# Worked Problems on a Nanobody Facing a Nucleotidyltransferase Domain

The surface in question is a mixed one. Helices carrying both acidic and basic side chains flank a greasy strand, and a loop with an exposed acid sits beside them. It belongs to a polymerase beta nucleotidyltransferase domain-containing protein from an unclassified member of Candidatus Margulisiibacteriota, and the binder covering it is a nanobody. Structures and binding effects alike come from computation; nothing here was measured.

Target sequence: MTRQQYLEIIKNKIKKYNVLSVYIFGSYAKGTDQENSDIDLLMILDDDQQTEQVVNALSIELFPREYPIDILAYTRNQIKSKLKWNTFFQSIKKEGILIYGQDVIRVD

Starting binder sequence: QVQLQESGGGLVQAGGSLRLSCAVSGIVSSIRAMYWYRQAPGKQRELVAIILRKFGPFYADSAKGRFTISRDNTKNTVYLQMDNLKPEDTAVYYCNARGRFESYWGQGTQVTVSS

The two are predicted to dock like this:
């Protein structure tokens, strides 16, 4: 199974949750990725979603993982709040590569 | 600095095909991702297809199985092959290039699919 096929599986599994967008961040977004680099994903959820429950459910569905992958999830309001002061999330706004949904992080 | 020029839009009957082109000039090596978006009148702009450096393409559900994004590195051109077109595919189609910190947009090309 390729990394591409694995990301398509993840895209299909997230459809049952109210996921607004998914971004690749980290070394790939920075252009510093190596062949064995982790896949770093940020999911932005609708504000009515319980982010921990979604991540936990998705982690169970992805077990055992085919590739090292890091999945972060925040609601739209949580991201809006974090973008004000948190340099990590500000870097994702600048460098993140949208692969699913609307570009909600850059439109506000 | 990157410049994008879309072409290939037009009027086509339902069931037909079009191939959109996005000619890319400037500092092409800085580009991390290339996108096709579309915007129908009165609707929000929506993602259609993505091509990345080290991953294969991604498609919106509405495009999957009918549209194919591809790249010709010798011509620095990204294509969107649209097959089995439907009236709901009528929109202005935009090419978008994203670097590490920069985003560049083309002017758009109109696609009109008649029933």
């Amino acid at each position: 199974m390729t990394r591409q096929q694995y990301l398509e599986i993840i895209k299909n599994k997230i459809k049952k949750y109210n996921v607004l967008s998914v971004y690749i961040f980290g070394s790939y977004a920075k252009g510093t990725d190596q062949e064995n680099s982790d896949i770093d994903l940020l999911m932005i959820l609708d504000d009515d979603q319980q982010t921990e429950q979604v991540v936990n459910a998705l982690s169970i569905e992805l077990f055992p993982r085919e590739y090292p992958i890091d999945i972060l999830a925040y609601t739209r309001n949580q991201i809006k709040s974090k973008l004000k002061w948190n340099t990590f999330f500000q870097s994702i706004k600048k460098e993140g590569i949208l692969i699913y949904g609307q570009d909600v992080i850059r439109v506000d | 600095q990157v410049q994008l020029q879309e072409s290939g839009g037009g009027l086509v009957q339902a069931g037909g095909s079009l191939r959109l082109s996005c000619a890319v000039s400037g500092i092409v090596s800085s580009i991390r991702a290339m996108y096709w978006y579309r915007q129908a009148p009165g609707k929000q702009r929506e993602l259609v297809a993505i091509i990345l450096r080290k991953f294969g393409p991604f498609y919106a559900d509405s495009a999957k199985g009918r549209f194919t994004i591809s790249r010709d590195n010798t011509k620095n051109t990204v294509y969107l092959q649209m097959d089995n077109l439907k009236p709901e595919d009528t929109a202005v189609y935009y090419c978008n290039a994203r670097g590490r910190f920069e985003s560049y947009w083309g002017q758009g090309t109109q696609v009109t699919v008649s029933s």

On the target, the helical part of the site includes Gln4, Leu7, Glu8, Lys94 and Glu95. The strands supply Ile24 and the run from Ile97 to Tyr100, and the loop supplies Gly31 and Asp33. The binder meets them with its three variable loops, CDR1, CDR2 and CDR3, and a few framework residues.

In each problem a mutant is compared with the baseline, meaning the best design so far. A mutant predicted to bind better becomes the new baseline; otherwise the baseline stays.

## CDR3 beside Lys94 and Glu95

Problem: Does mutating the binder's arginine 100 to valine, in CDR3, hurt its predicted binding?

Solution: Yes, it is predicted to hurt binding, and the baseline stays. Arg100 packs on the target's Lys30 and Glu95 and forms a salt bridge with Glu95. Val100 only grazes that area, and the neighboring Phe101 loses its packing on Glu95. The likely reason is charge: valine is short and neutral, so it cannot pair with an acid.

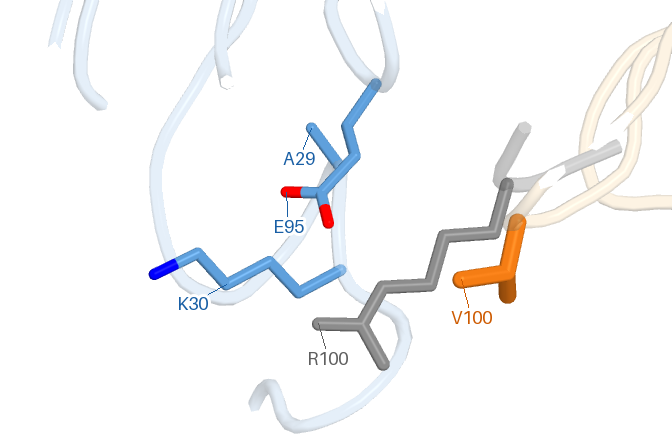
Arginine 100 to valine, with the old side chain in gray, the new one in orange, and the target's Ala29, Lys30 and Glu95 in blue. These views use one predicted model apiece and draw its polar contacts as dashes; the description keeps to bonds found in a majority of the models.

Problem: In terms of predicted binding, is the arginine 98 to lysine mutant, also in CDR3, an improvement or a regression over the baseline?

Solution: An improvement, by prediction, so Lys98 is carried forward. Both side chains hydrogen-bond to the backbone of the target's Lys94, and both sit near the target's Arg106, a like charge. What disappears is the packing of Arg98 against Arg106. Perhaps the slimmer lysine keeps the useful bond while pressing less on a residue that repels it.

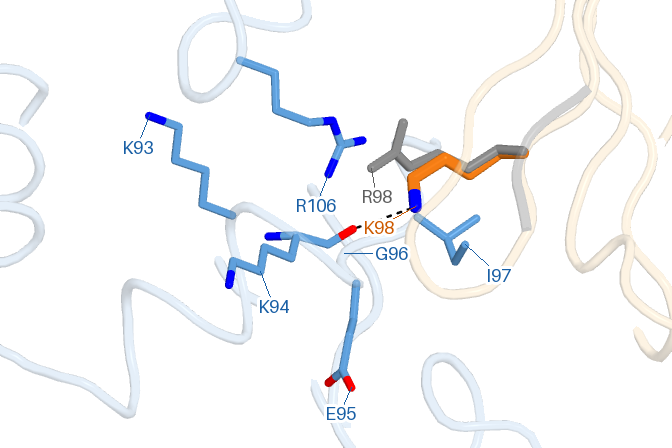
Arginine 98 to lysine, shown with the target's Lys93, Lys94, Glu95, Gly96, Ile97 and Arg106.

## CDR2 and CDR1 across the strand, helix and loop

Problem: In what direction, if any, would mutating leucine 52 to isoleucine and phenylalanine 55 to isoleucine, both in CDR2, move predicted binding to the target?

Solution: Upward, so both isoleucines join the baseline. In the model, residue 52 shifts its packing from the target's Tyr28 to Ile97. Residue 55 keeps Gln4, Leu7 and Tyr28 but gives up Arg3 and Ile24. Some contacts made by Ile50 and Lys54 vanish as well. The contact list shrinks, then, and does not explain the gain. Since the mutations came together, neither can claim it.

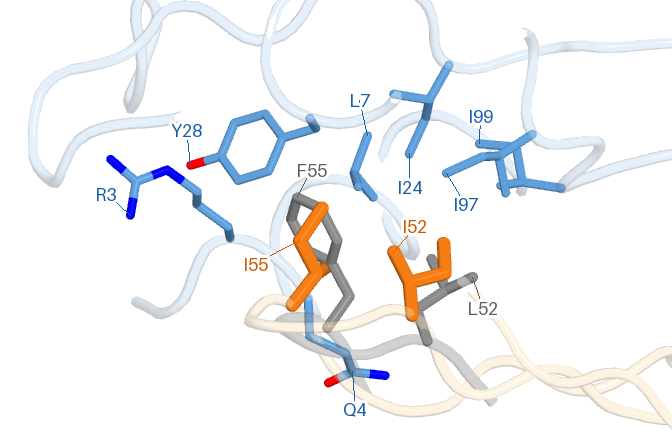
Leucine 52 to isoleucine and phenylalanine 55 to isoleucine, shown with the target's Arg3, Gln4, Leu7, Ile24, Tyr28, Ile97 and Ile99.

Problem: Does mutating tyrosine 35 to arginine, in CDR1, hurt the binder's predicted binding?

Solution: No, predicted binding is essentially unchanged, and the baseline keeps Tyr35. The tyrosine side chain hydrogen-bonds to the backbone of the target's Leu98 and packs on that residue. Arg35 keeps the hydrogen bond, loses the packing, and adds a salt bridge with the target's Asp108. A plausible reading is that the new charge pairing offsets the lost packing.

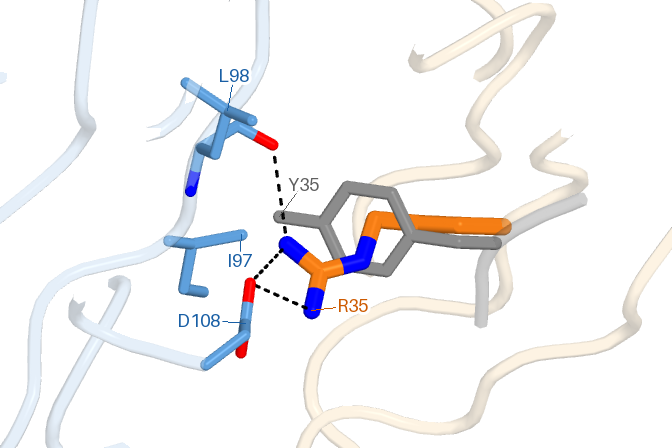
Tyrosine 35 to arginine, shown with the target's Ile97, Leu98 and Asp108.

Problem: In terms of predicted binding, is the arginine 53 to tryptophan mutant, in CDR2, an improvement or a regression over the baseline?

Solution: A regression, and a large one by prediction; Arg53 stays. Arg53 forms a salt bridge with the target's Asp33, whereas Trp53 has no steady contact with the target at all. Tryptophan is bulky and uncharged, so it probably suits a spot beside an exposed acid poorly.

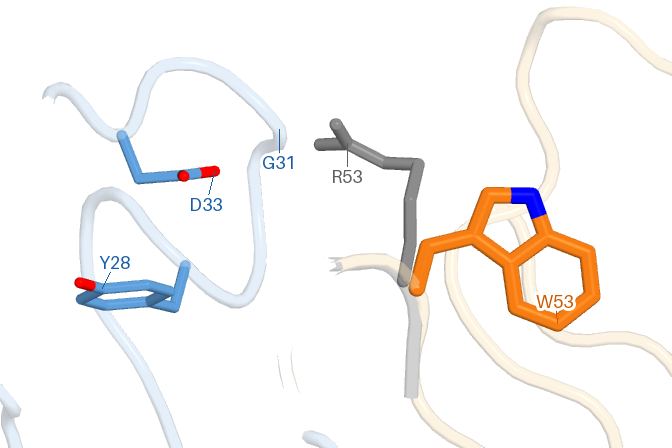
Arginine 53 to tryptophan, shown with the target's Tyr28, Gly31 and Asp33.

Problem: In what direction, if any, would mutating isoleucine 52 to threonine, in CDR2, move predicted binding to the target?

Solution: Sharply downward, so the baseline is kept. Ile52 packs on the target's Ile97, a greasy strand residue. The model cannot place Thr52 with confidence, so its contacts cannot be read. Threonine is smaller and more polar than isoleucine, which likely makes it a weaker partner for a hydrophobic neighbor.

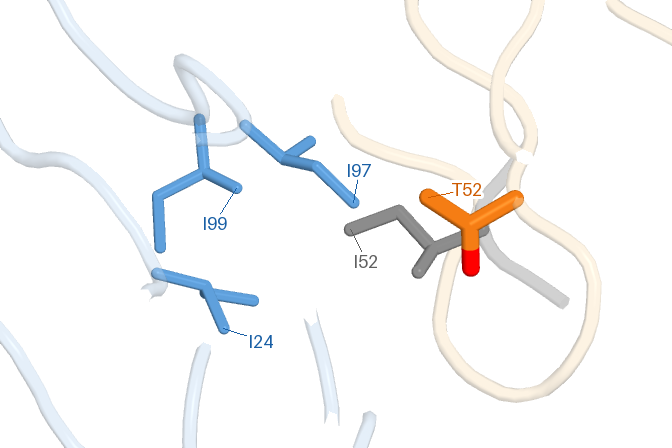
Isoleucine 52 to threonine, shown with the target's Ile24, Ile97 and Ile99.

## CDR3 and CDR1 around the end of the strand

Problem: Does mutating phenylalanine 101 to tyrosine, in CDR3, hurt the binder's predicted binding?

Solution: No, predicted binding is essentially unchanged, and the baseline stays as it was. Phe101 packs on the target's Lys94 and Glu95, and Tyr101 does the same. The two side chains share an aromatic ring and differ by one hydroxyl, so the ring is probably what counts here.

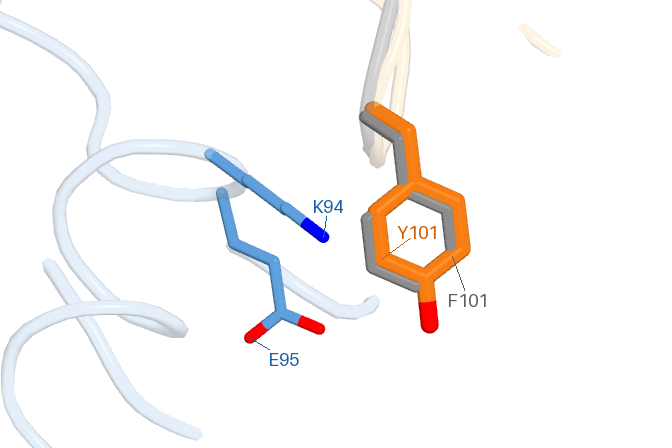
Phenylalanine 101 to tyrosine, shown with the target's Lys94 and Glu95.

Problem: In terms of predicted binding, is the tyrosine 35 to proline mutant, in CDR1, an improvement or a regression over the baseline?

Solution: A regression, by prediction, and Tyr35 stays. Pro35 makes no steady contact with the target, so both the hydrogen bond to the backbone of Leu98 and the packing on Leu98 are gone. The binder's Leu47 and Lys98 pick up some packing on the strand, apparently not enough to compensate. Proline's side chain has no polar group with which to replace the bond.

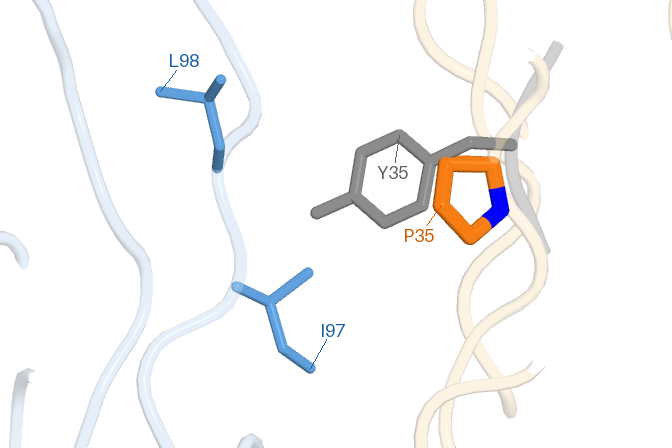
Tyrosine 35 to proline, shown with the target's Ile97 and Leu98.

Problem: In what direction, if any, would mutating arginine 100 to leucine and phenylalanine 101 to glycine, neighbors in CDR3, move predicted binding to the target?

Solution: Far downward; the baseline is unchanged. Leu100 still packs on the target's Lys30 but loses Glu95 and the salt bridge with it. Gly101, with no side chain beyond a hydrogen, has only a faint contact with Lys94. The salt bridge between the binder's Arg53 and the target's Asp33 also drops out. The pair probably fails through lost charge and lost ring together, but the shares cannot be divided.

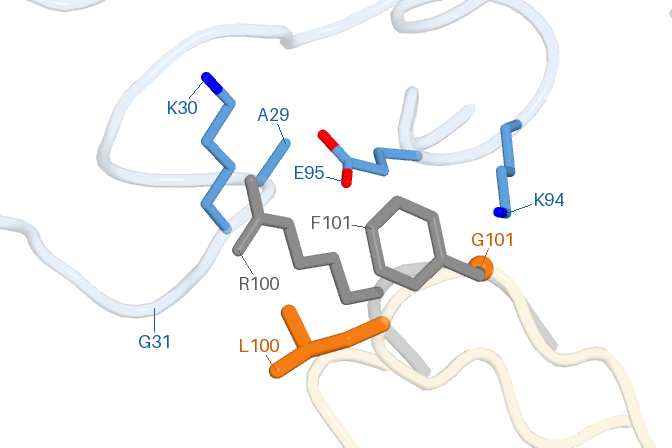
Arginine 100 to leucine and phenylalanine 101 to glycine, shown with the target's Ala29, Lys30, Gly31, Lys94 and Glu95.

Problem: Does mutating tyrosine 35 to phenylalanine, in CDR1, hurt the binder's predicted binding?

Solution: Yes, it is predicted to hurt binding badly, and Tyr35 remains. Phe35 packs on the target's Ile97 instead of Leu98 and no longer hydrogen-bonds to the backbone of Leu98. Removing the hydroxyl is the only chemical change, so the missing hydrogen bond is the likeliest cause.

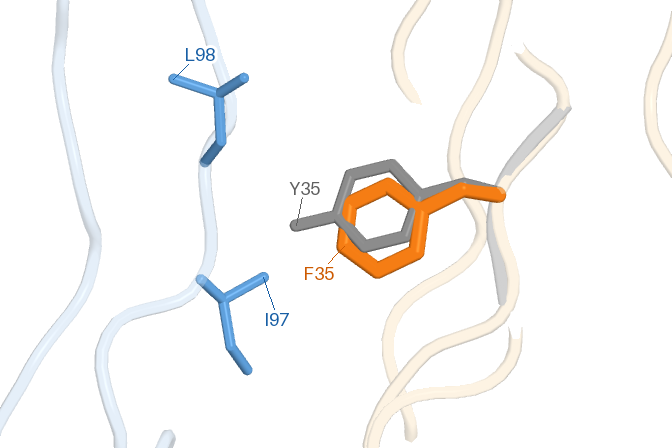
Tyrosine 35 to phenylalanine, shown with the target's Ile97 and Leu98.

Problem: In terms of predicted binding, is the mutant with arginine 32 to lysine and tyrosine 35 to leucine, both in CDR1, an improvement or a regression over the baseline?

Solution: A regression, again a large one by prediction, so neither mutation is kept. In the baseline, the Arg32 side chain hydrogen-bonds to the backbone of the target's Lys30 and packs on Lys30 and Gly31, while Tyr35 holds Leu98. Neither replacement is positioned confidently. Leucine cannot supply tyrosine's hydrogen bond, which may contribute, but the effect of Lys32 is not isolated.

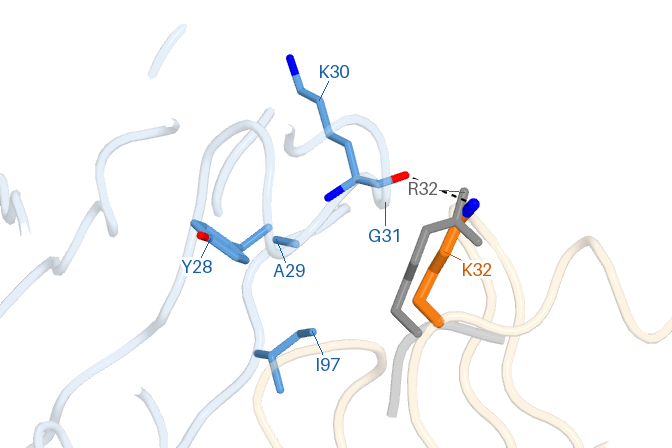
Arginine 32 to lysine, shown with the target's Tyr28, Ala29, Lys30, Gly31 and Ile97.

## CDR2 along the first helix

Problem: In what direction, if any, would mutating phenylalanine 58 to leucine, in CDR2, move predicted binding to the target?

Solution: Upward, and Leu58 enters the baseline. Phe58 packs on the target's Gln4, Leu7 and Glu8; Leu58 keeps the last two and trades Gln4 for Ile99. Nearby, the binder's Leu47 now packs on Leu98 and Ile99, and the backbone of Tyr59 hydrogen-bonds to Glu8. Possibly the smaller side chain lets the surroundings settle closer to the strand.

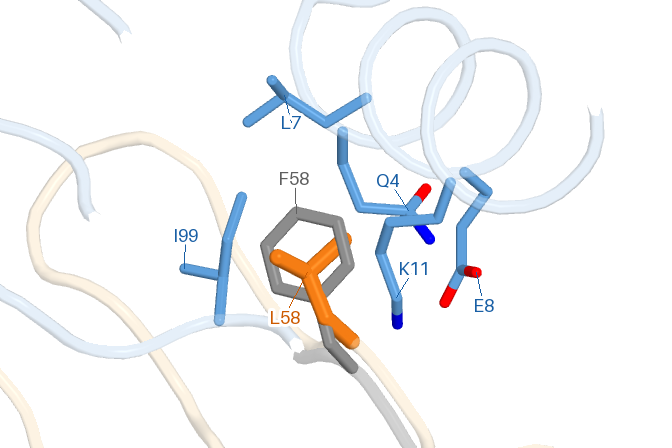
Phenylalanine 58 to leucine, shown with the target's Gln4, Leu7, Glu8, Lys11 and Ile99.

Problem: Does mutating lysine 54 to glycine, in CDR2, along with phenylalanine 101 to tyrosine, in CDR3, hurt the binder's predicted binding?

Solution: No, predicted binding is essentially unchanged, and the baseline stays. Lys54 forms a salt bridge with the target's Asp33, which Gly54 cannot do, and Arg53 loses its own salt bridge with Asp33 too. Tyr101 keeps the packing on Lys94 and Glu95 and adds a hydrogen bond to Glu95. That bond may offset some of the loss, though the contacts do not settle it.

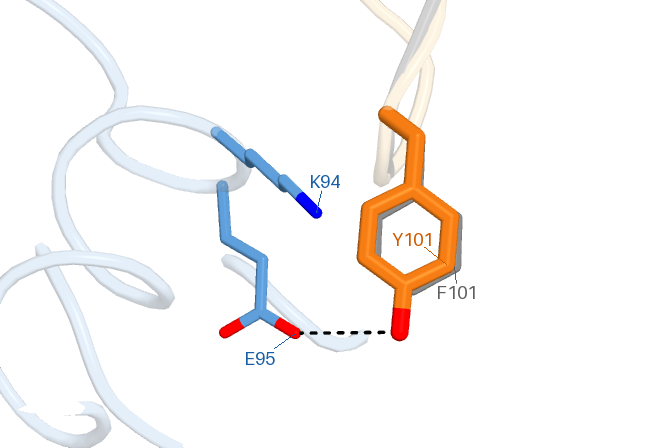
Phenylalanine 101 to tyrosine in the double mutant, shown with the target's Lys94 and Glu95.

Problem: In terms of predicted binding, is the isoleucine 55 to glutamine mutant, in CDR2, an improvement or a regression over the baseline?

Solution: A regression, predicted to be large; Ile55 stays. Ile55 packs on the target's Gln4, Leu7 and Tyr28, while Gln55 has no reliable placement. Glutamine is polar, and burying it against Leu7 and the ring of Tyr28 probably costs more than it returns.

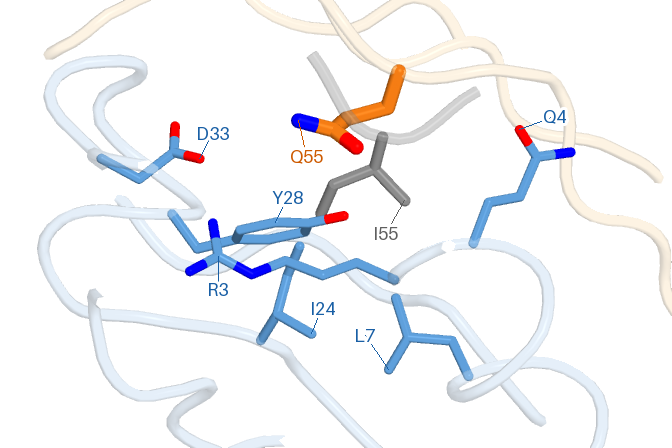
Isoleucine 55 to glutamine, shown with the target's Arg3, Gln4, Leu7, Ile24, Tyr28 and Asp33.

## CDR3, CDR1 and the edge of CDR2

Problem: In what direction, if any, would mutating glycine 99 to threonine, in CDR3, move predicted binding to the target?

Solution: No direction; the prediction stays put, and so does the baseline. Neither Gly99 nor Thr99 has a steady contact with the target. A side chain that points at nothing has little to gain or lose, which fits the result.

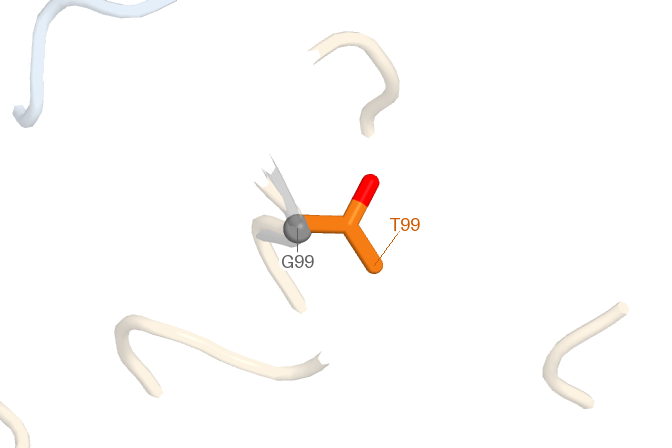
Glycine 99 to threonine, with no target residue close enough to be drawn.

Problem: Does mutating phenylalanine 101 to tyrosine, in CDR3, hurt predicted binding now that the baseline carries Leu58?

Solution: No, predicted binding is again essentially unchanged, and Phe101 stays. Either ring packs on the target's Lys94 and Glu95. The added hydroxyl makes no listed contact of its own, consistent with the aromatic ring doing the work.

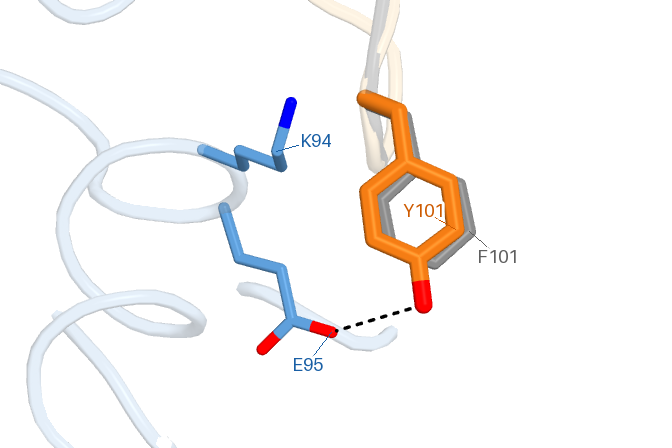
Phenylalanine 101 to tyrosine on the baseline with Leu58, shown with the target's Lys94 and Glu95.

Problem: In terms of predicted binding, is the mutant with tyrosine 35 to isoleucine, in CDR1, and leucine 58 to phenylalanine, in CDR2, an improvement or a regression over the baseline?

Solution: A regression, and a large one by prediction; both baseline residues stay. Ile35 has no steady target contact, so the bond to the backbone of Leu98 is lost. Phe58 returns to Gln4, Leu7 and Glu8, leaving Ile99, and the Tyr59 backbone bond to Glu8 disappears. Isoleucine's lack of a polar group probably matters, but the two effects are not separated.

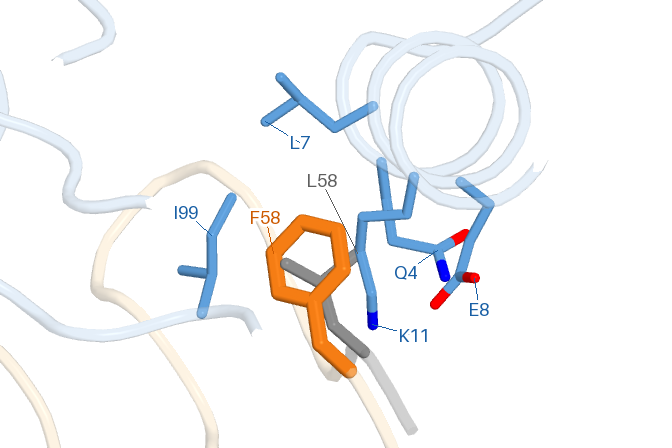
Leucine 58 to phenylalanine, shown with the target's Gln4, Leu7, Glu8, Lys11 and Ile99.

Problem: In what direction, if any, would mutating arginine 53 to threonine and glycine 56 to serine, both in CDR2, move predicted binding to the target?

Solution: Strongly downward, leaving the baseline in place. Arg53 pairs with the target's Asp33, and Gly56 lies only lightly against Gln4. Neither new residue is placed with confidence. Threonine carries no charge to offer Asp33, a likely part of the problem, but the share due to Ser56 is unknown.

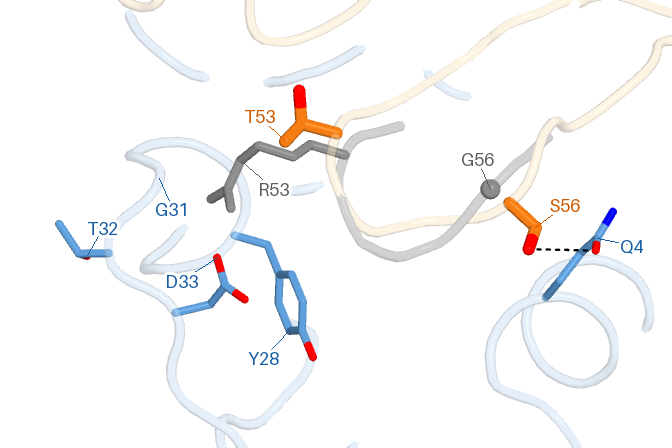
Arginine 53 to threonine and glycine 56 to serine, shown with the target's Gln4, Tyr28, Gly31, Thr32 and Asp33.

Problem: Does mutating proline 57 to leucine, in CDR2, hurt the binder's predicted binding?

Solution: No, predicted binding is essentially unchanged, and Pro57 stays. Pro57 packs on the target's Gln4 and hydrogen-bonds to it through its backbone. Leu57 loses the packing but keeps the bond. Because that bond does not come from the side chain, the swap is plausibly easy to tolerate.

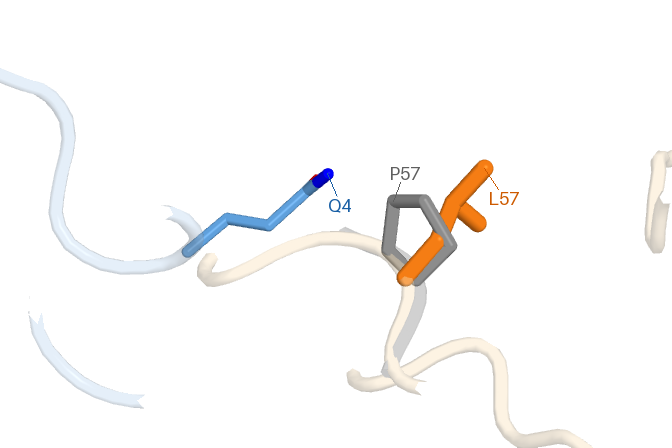
Proline 57 to leucine, shown with the target's Gln4.

## The whole interface

The best design carries four mutations from the start: leucine 52 to isoleucine, phenylalanine 55 to isoleucine, phenylalanine 58 to leucine, and arginine 98 to lysine. It is predicted to bind far better than the starting binder.

Final binder sequence: QVQLQESGGGLVQAGGSLRLSCAVSGIVSSIRAMYWYRQAPGKQRELVAIIIRKIGPLYADSAKGRFTISRDNTKNTVYLQMDNLKPEDTAVYYCNAKGRFESYWGQGTQVTVSS

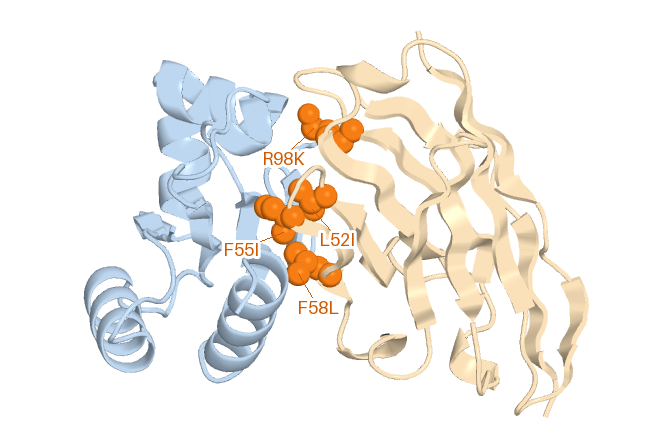
The whole final complex, with the target in pale blue, the binder in pale orange, and the side chains that differ from the start as orange spheres.

## What this target wants from a binder

The predictions favor a greasy CDR2 center. Position 52, near the target's Ile97, and position 55, over Leu7 and Tyr28, hold isoleucine well and do poorly with threonine and glutamine respectively. Whether each isoleucine beats the original residue by itself is untested. At position 58, leucine is favored over phenylalanine.

Position 35 needs a side chain that can hydrogen-bond to the backbone of Leu98. Tyrosine and arginine both manage it; phenylalanine and proline do not, and leucine and isoleucine fared badly in company with other mutations.

Charge matters around the rim. Arginine at position 100 suits Glu95, and valine is a poor substitute. Arginine at position 53 faces Asp33 and is worth keeping, although one double mutant lost that salt bridge without a predicted penalty. Lysine is favored over arginine at position 98, near the like-charged Arg106. At position 101, phenylalanine and tyrosine serve equally, while glycine was tried only alongside another loss.

Positions 57 and 99 look permissive to the single changes tried. Above all, the predictions advise against polar side chains in the greasy center and neutral ones opposite the acids.